Tuning an antibody Fv against a TfoX domain protein

The target is a TfoX C-terminal domain-containing protein from Pseudomonadota.

Target sequence: MHMLASAGIESEAQLRELGAVAAYAAVQRAGFKPSLNLLWAIEGALSNRHWQDVAHDDRLDLLLALDHFLGHTN

Starting Fv, numbered sequentially along each chain: VH: EVQLVQSGAEVKKPGSSVKVSCKASGGSINRHSISWVRQAPGQGLEWMGVINRRFGLLNYAQKFQGRVTITADESTSTAYMELSSLRSEDTAVYYCARRNNNPLNLRYWGQGTLVTVSS VL: NFMLTQPHSVSESPGKTVTISCTRSSGSIGSNDVQWYQQRPGSAPTTVIYENNKRPSGVPDRFSGSIDSSSNSASLTISGLKTEDEADYYCQSTGISLSQPVFGGGTKLTVL

A model of the two together, with the target as the first chain:
Amino acid sequence: MHMLASAGIESEAQLRELGAVAAYAAVQRAGFKPSLNLLWAIEGALSNRHWQDVAHDDRLDLLLALDHFLGHTN
Amino acid sequence: EVQLVQSGAEVKKPGSSVKVSCKASGGSINRHSISWVRQAPGQGLEWMGVINRRFGLLNYAQKFQGRVTITADESTSTAYMELSSLRSEDTAVYYCARRNNNPLNLRYWGQGTLVTVSS
Amino acid sequence: NFMLTQPHSVSESPGKTVTISCTRSSGSIGSNDVQWYQQRPGSAPTTVIYENNKRPSGVPDRFSGSIDSSSNSASLTISGLKTEDEADYYCQSTGISLSQPVFGGGTKLTVL
């Protein structure tokens, strides 16, 4: 939560509007070095799943989406 | 069990466009990655691109950038692939495919859509 | 980027065992999971092996997959060959990064 707030994401509504990938990227751009556990946790919060289930089921899709996002928003 | 049902075969002229549909049973098209793969007659499999609306993933193979558009409609559980500026070498069977739990494992395939490009 | 090279064709008699190779041109074969697809004439591909050596439900245990780091290759082995196994077989892996999948060129299996 501290990293999200520092990246200007201070509400669930803002987080839902951005989505997990954009929110994680915003934390990186704010100067933090978040672990992938943050990515799993954000998606888990948005989709009402445990972060471990996200890491098991969505890992590569989320990493591909993140890689694509970072390549197009530099 | 997931089934992917594609639109029927099409005959197109060079320079035109084709839009192939892929409907998923169970109404979950946006929650999973859908890849498009084509196969020219007597040739191997060629990946064209992938969409995942939930995660904002949209990625095209470099060969098709500028000519391919992949979309998905959650309300109808249908993904679409549109290929423009068709040439004779675009004659192929076009498949949609969906992953199971392993996101790079194309577990479920549509039946294929033959697109023939001829003058 | 890397390529996956498969033999163009293989053949073997019913009841025997065949192995189809899939050799990776650069980077380690073990860096990414390998899938194998079967495609019978006129049909869509179906998965027979995923995650190097796992079978989906409904695929007979006579289909097996393996990885060999010394030859930098994956292999699909089909024992107890049946005439219904006559098909094209494709290996598939991911790229060096989390990028698009790479398909092998395919192998035509003839069961004589």
């Amino acid at each position: 939560m501290h990293m999200l707030a520092s990246a200007g994401i201070e509400s669930e509504a803002q987080l839902r509007e951005l989505g997990a990938v954009a929110a994680y990227a915003a934390v990186q751009r704010a100067g933090f070095k978040p672990s992938l556990n943050l990515l799993w946790a954000i998606e888990g919060a948005l989709s009402n799943r445990h972060w471990q289930d996200v890491a098991h089921d969505d890992r590569l899709d989320l990493l591909l989406a993140l890689d694509h996002f970072l390549g197009h928003t530099n | 069990e997931v089934q992917l049902v594609q639109s029927g075969a099409e005959v197109k002229k060079p320079g035109s466009s084709v839009k192939v549909s892929c409907k998923a049973s169970g109404g979950s098209i946006n929650r999973h990655s859908i890849s498009w793969v084509r196969q020219a007659p007597g040739q191997g499999l060629e990946w064209m691109g992938v969409i995942n609306r939930r995660f904002g993933l949209l990625n095209y193979a470099q060969k098709f950038q500028g000519r391919v558009t992949i979309t998905a409609d959650e309300s109808t559980s249908t993904a679409y692939m549109e290929l423009s500026s068709l040439r004779s070498e675009d004659t192929a069977v076009y498949y949609c495919a969906r992953r199971n739990n392993n996101p790079l494992n194309l577990r479920y395939w549509g039946q294929g859509t033959l697109v023939t490009v001829s003058s | 980027n890397f390529m996956l090279t498969q033999p163009h064709s293989v053949s073997e008699s019913p009841g025997k065992t065949v192995t189809i190779s899939c050799t990776r041109s650069s980077g380690s074969i073990g860096s990414n999971d390998v899938q194998w697809y079967q495609q019978r004439p006129g049909s869509a591909p179906t998965t027979v092996i995923y995650e190097n050596n796992k079978r989906p439900s409904g695929v007979p245990d006579r289909f097996s997959g393996s990885i060999d780091s010394s030859s930098n290759s994956a292999s699909l082995t089909i024992s107890g060959l049946k005439t219904e196994d006559e098909a094209d077989y494709y290996c598939q892996s991911t790229g060096i990064s989390l990028s698009q999948p790479v398909f092998g060129g395919g192998t035509k299996l003839t069961v004589l």

Every structure and outcome here is a computed prediction, with no experimental measurement behind it.

The first mutant is VH L57I + N101E. VH L57 rests against target L64 and A65, while VH N101 grazes target D57. In a word, the prediction is worse. No reliable pose emerges. A glutamate may be repelled by target D57, though either substitution could be responsible.

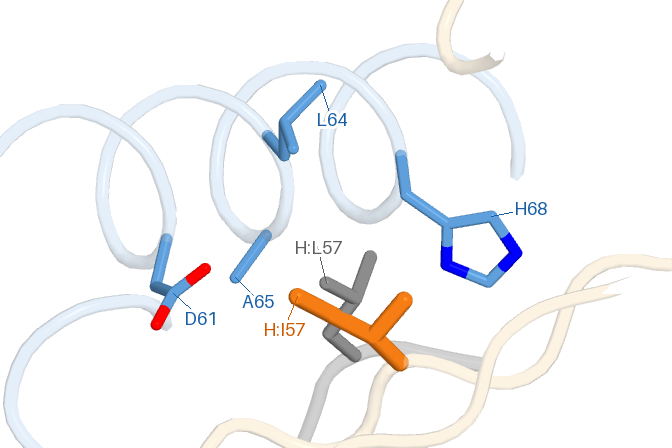
VH L57I near target D61, L64, A65 and H68, with the old side chain gray, the new one orange and target residues blue. Here and below, any dashes link polar atoms that lie close in one sampled model; a bond that most other predictions lack is treated as absent in the text.

VH F55H + R99K changes a ring that lies against target E43, D58, D61 and L62, and an arginine that forms a salt bridge with target D61. The modelled complex appears less stable than with the parent sequence. Its geometry is uncertain, but histidine offers less hydrophobic surface, and lysine keeps the charge without arginine's forked hydrogen-bonding tip.

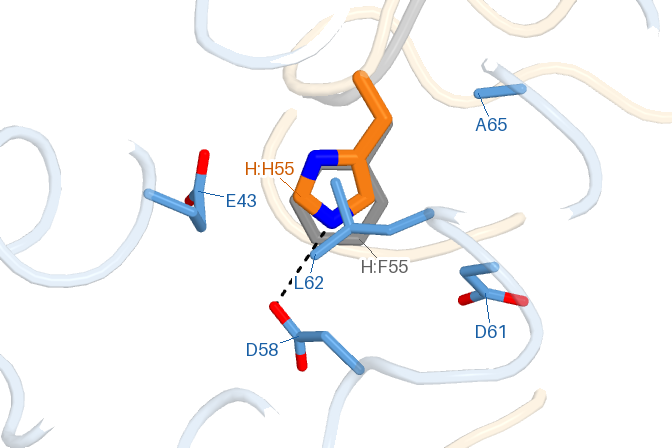
VH F55H with target E43, D58, D61, L62 and A65.

VH N101Y puts an aromatic ring where asparagine brushes target D57. One would expect this mutant to bind more weakly than the parent sequence. It has no dependable pose. Tyrosine and the earlier glutamate are both larger than asparagine, so room may be limited.

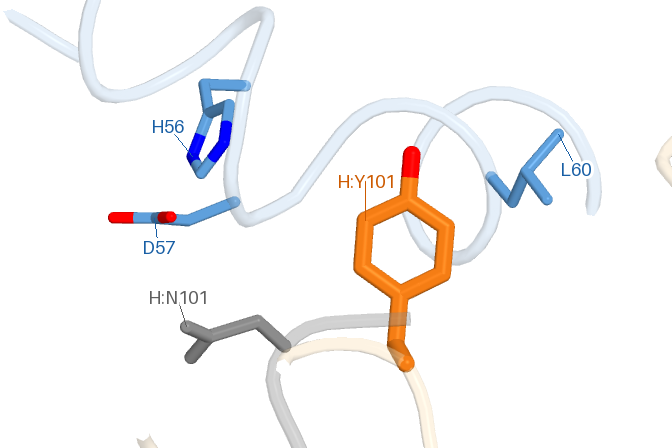
VH N101Y laid onto the parent's pose, near target H56, D57 and L60.

In VH L104T + VL S99V, the leucine sits against target L60 and the serine has no lasting contact. The predicted verdict is worse. New contacts cannot be assigned, but a small, polar threonine would plausibly cover target L60 less well. The valine may also contribute.

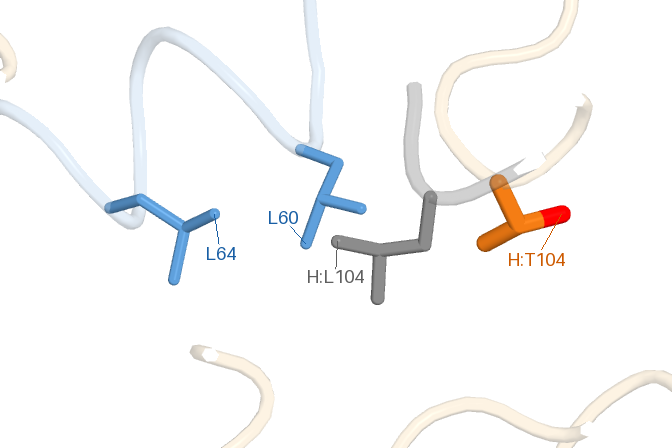
VH L104T with target L60 and L64.

VH S33G + VL L98I removes a hydroxyl that hydrogen-bonds to target D61 and reshapes a leucine touching target L63. Carrying both, the computed complex looks less stable than the parent's. The binding mode is unresolved, leaving the missing bond and the altered shape as possible causes.

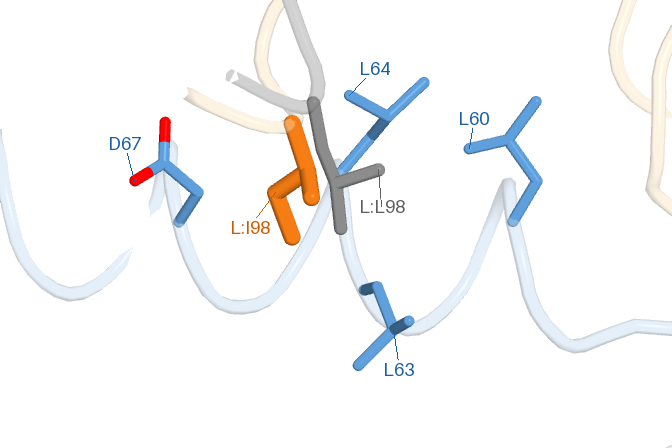
VL L98I with target L60, L63, L64 and D67.

VH R99S + VL L98I makes the same change beside target L63 while removing the arginine paired with target D61. Binding is expected to be weaker. No clear pose forms. Losing the salt bridge is a plausible cost, but the isoleucine is never tested alone and may share the blame.

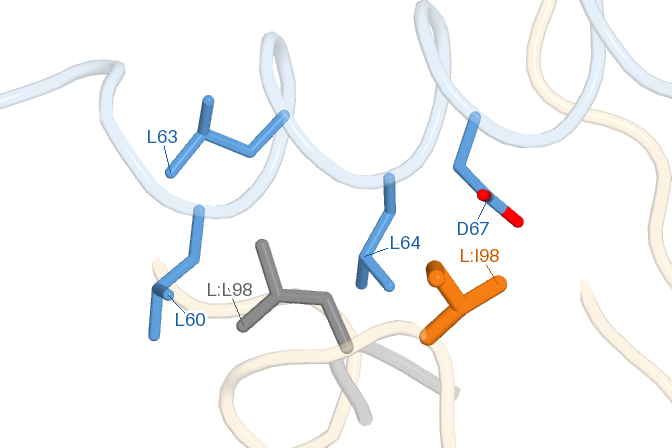
VL L98I, here paired with VH R99S, beside target L60, L63, L64 and D67.

VH N52Y replaces another hydrogen-bond partner of target D61. Summed up, the prediction is worse. The Fv cannot be placed with confidence; perhaps tyrosine is too bulky for a spot that suits a short amide.

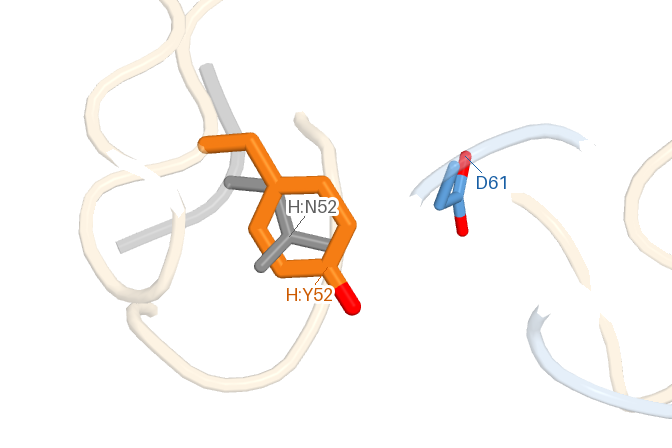
VH N52Y with target D61.

VH N100L changes a CDR-H3 residue that has no regular contact with the target. With it, the modelled complex appears more stable, and this mutant becomes the parent sequence. The leucine makes no steady contact either, but VH N101 now hydrogen-bonds to target D61, VH N102 meets target H56, and VH R54 is no longer close to the like-charged target R49. The benefit is probably indirect, through the shape of the loop.

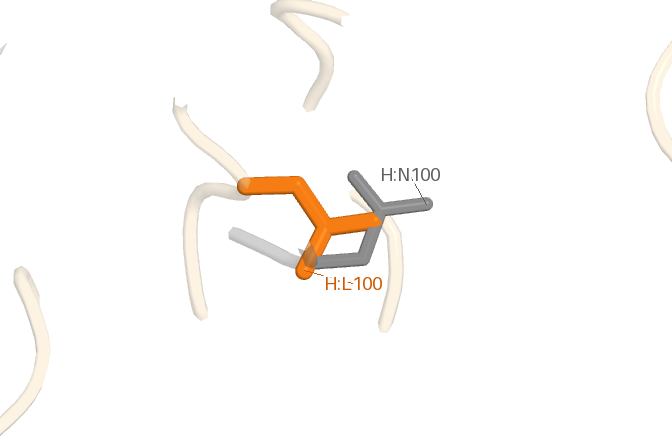
VH N100L, with no target residue close enough to draw.

VH L58Q alters a residue whose backbone hydrogen-bonds to target H68. One would expect weaker binding than from the new parent sequence. There is no trustworthy pose, and the known contact does not explain the loss, since glutamine has the same backbone.

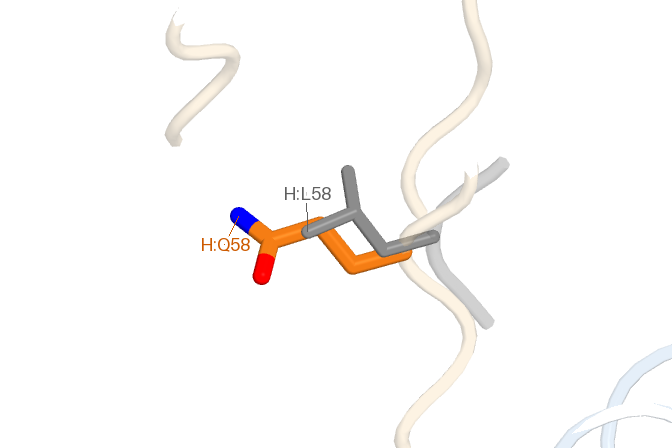
VH L58Q, with no target residue close enough to draw.

VH F55L swaps the ring lying across target E43, D58, D61 and L62 for a smaller hydrophobic side chain. The predicted result is far worse. No settled pose remains, which suggests that hydrophobicity alone cannot replace phenylalanine's broad, flat face.

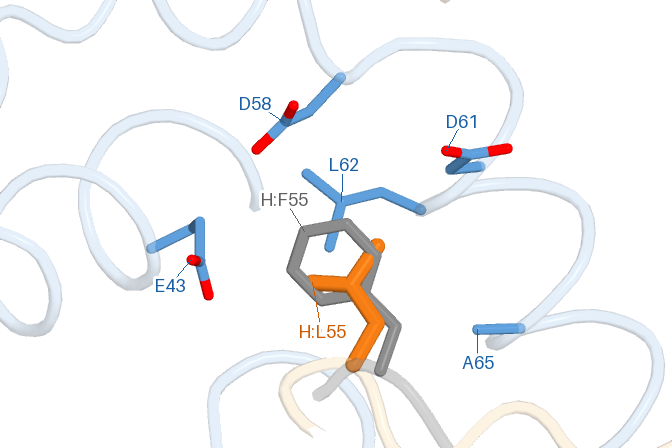
VH F55L with target E43, D58, D61, L62 and A65.

VL D33P + I96S changes residues in CDR-L1 and CDR-L3, neither in steady contact with the target. The computed complex appears far more stable, and both substitutions join the parent sequence. Neither new residue engages the target consistently, yet the VH contacts rearrange. VH R31 gains a salt bridge to target D58, VH S33 a backbone hydrogen bond to target D61, and VH L57 contact with target H68. Meanwhile VH N52, R99 and N101 lose their bonds to target D61. The altered VL loops may let the whole Fv seat differently.

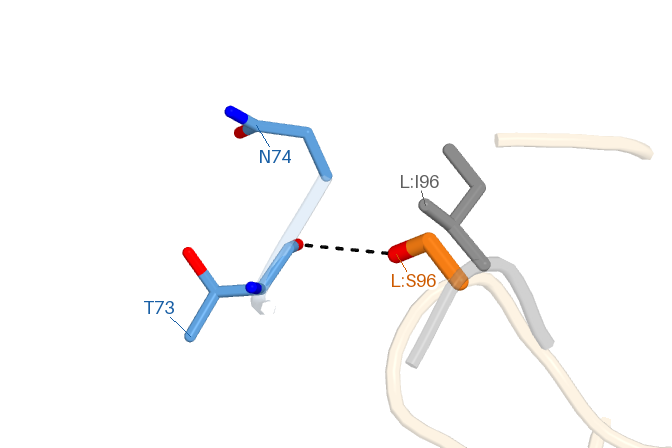
VL I96S near target T73 and N74, with the old binder laid onto the new pose.

VL N32S shortens a CDR-L1 residue with no persistent target contact. This mutant is expected to bind more weakly than the parent sequence. Serine has no such contact either, so the interface offers no explanation.

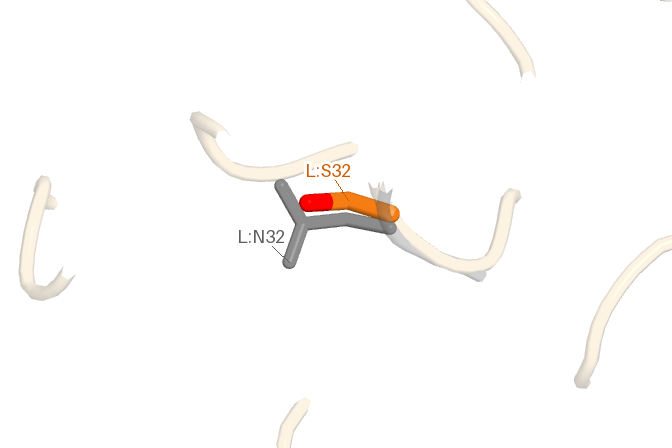
VL N32S, with the old binder laid onto the new pose and no target residue close enough to draw.

VL S96I restores isoleucine in place of a serine with no steady contact, while keeping VL P33. In short, the prediction is far worse. The pose becomes unreliable. Serine therefore matters to the earlier gain, perhaps because a small polar residue suits this loop. Whether the proline also helps remains open.

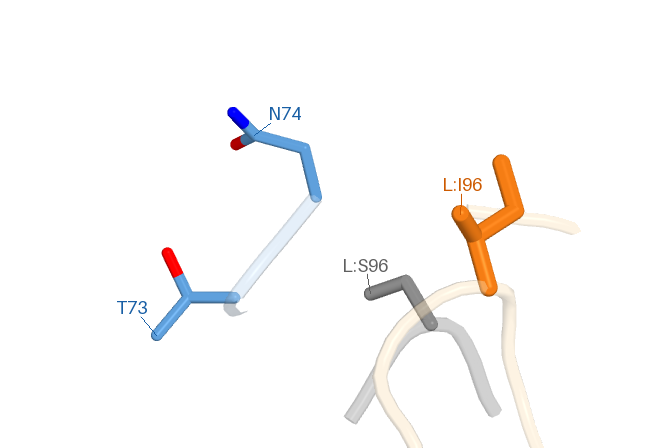
VL S96I laid onto the parent's pose, near target T73 and N74.

VH F55M puts a flexible side chain where the ring meets target E43, D58, D61 and L62. The modelled complex looks far less stable than the parent's. No convincing arrangement is found. Like leucine, methionine is hydrophobic but lacks a ring, again pointing to a need for shape and size.

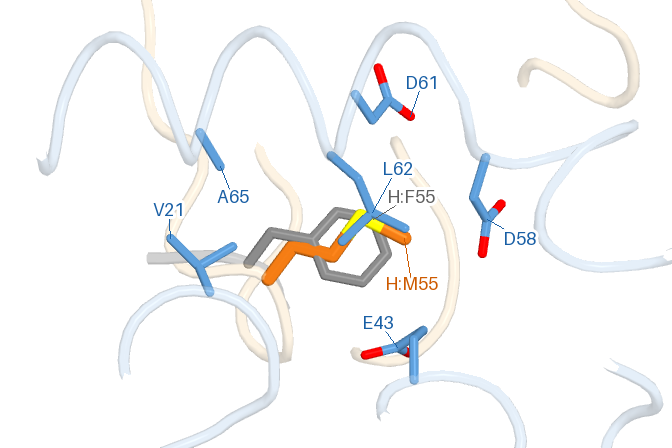
VH F55M with target V21, E43, D58, D61, L62 and A65.

VH P103E replaces a CDR-H3 proline that has no lasting target contact. One would expect much tighter binding than from the parent sequence, and the substitution is kept. The glutamate only skims target L60, but VH R99 regains its salt bridge to target D61, and VH N102 hydrogen-bonds to the backbone of target H56. Releasing proline's backbone constraint may matter more than adding a charge.

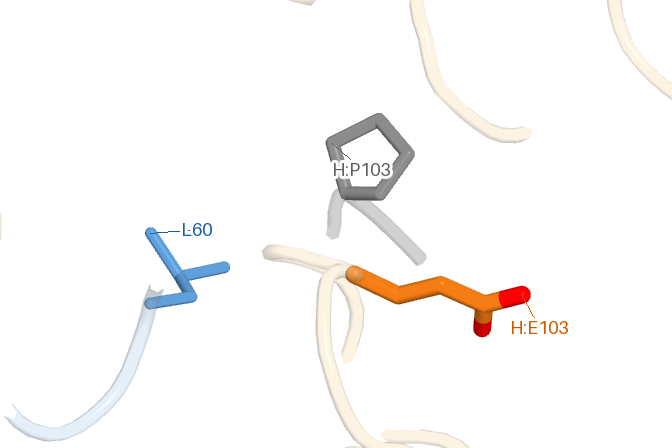
VH P103E with target L60.

The best design overall carries VH N100L + P103E and VL D33P + I96S. It is predicted to be far better than the start, with a confidently modelled interface.

Final Fv: VH: EVQLVQSGAEVKKPGSSVKVSCKASGGSINRHSISWVRQAPGQGLEWMGVINRRFGLLNYAQKFQGRVTITADESTSTAYMELSSLRSEDTAVYYCARRLNNELNLRYWGQGTLVTVSS VL: NFMLTQPHSVSESPGKTVTISCTRSSGSIGSNPVQWYQQRPGSAPTTVIYENNKRPSGVPDRFSGSIDSSSNSASLTISGLKTEDEADYYCQSTGSSLSQPVFGGGTKLTVL

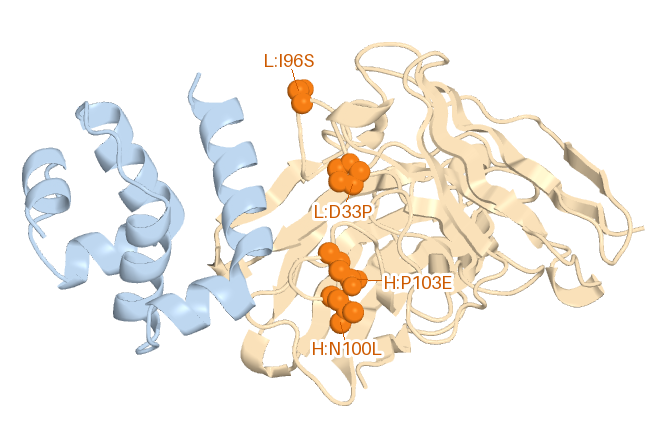
The whole final complex, with the target pale blue, the binder pale orange and side chains that differ from the start as orange spheres.

The predictions favor a binder that answers the target's helical acidic residues with positive charges and hydrogen-bond donors: VH R54 for target E43, VH R31 for target D58, and VH R99 and S33 for target D61. They favor phenylalanine at VH 55 and hydrophobic cover nearby, with VH L104 on target L60 and VH L57 on target A65 and H68. Backbone bonds from VH L58 to target H68 and from VL L98 to target D67 extend the interface, as does VH N102 reaching target H56. Many of these roles rest on modelled contacts or paired substitutions only.

The changes to avoid are aliphatic replacements for VH F55, tyrosine at VH 52 or 101, glutamine at VH 58, serine at VL 32 and isoleucine at VL 96. The predicted gains come from leaving the main contact residues intact and adjusting loop positions that hardly meet the target, with leucine at VH 100, glutamate at VH 103 and a small polar serine at VL 96.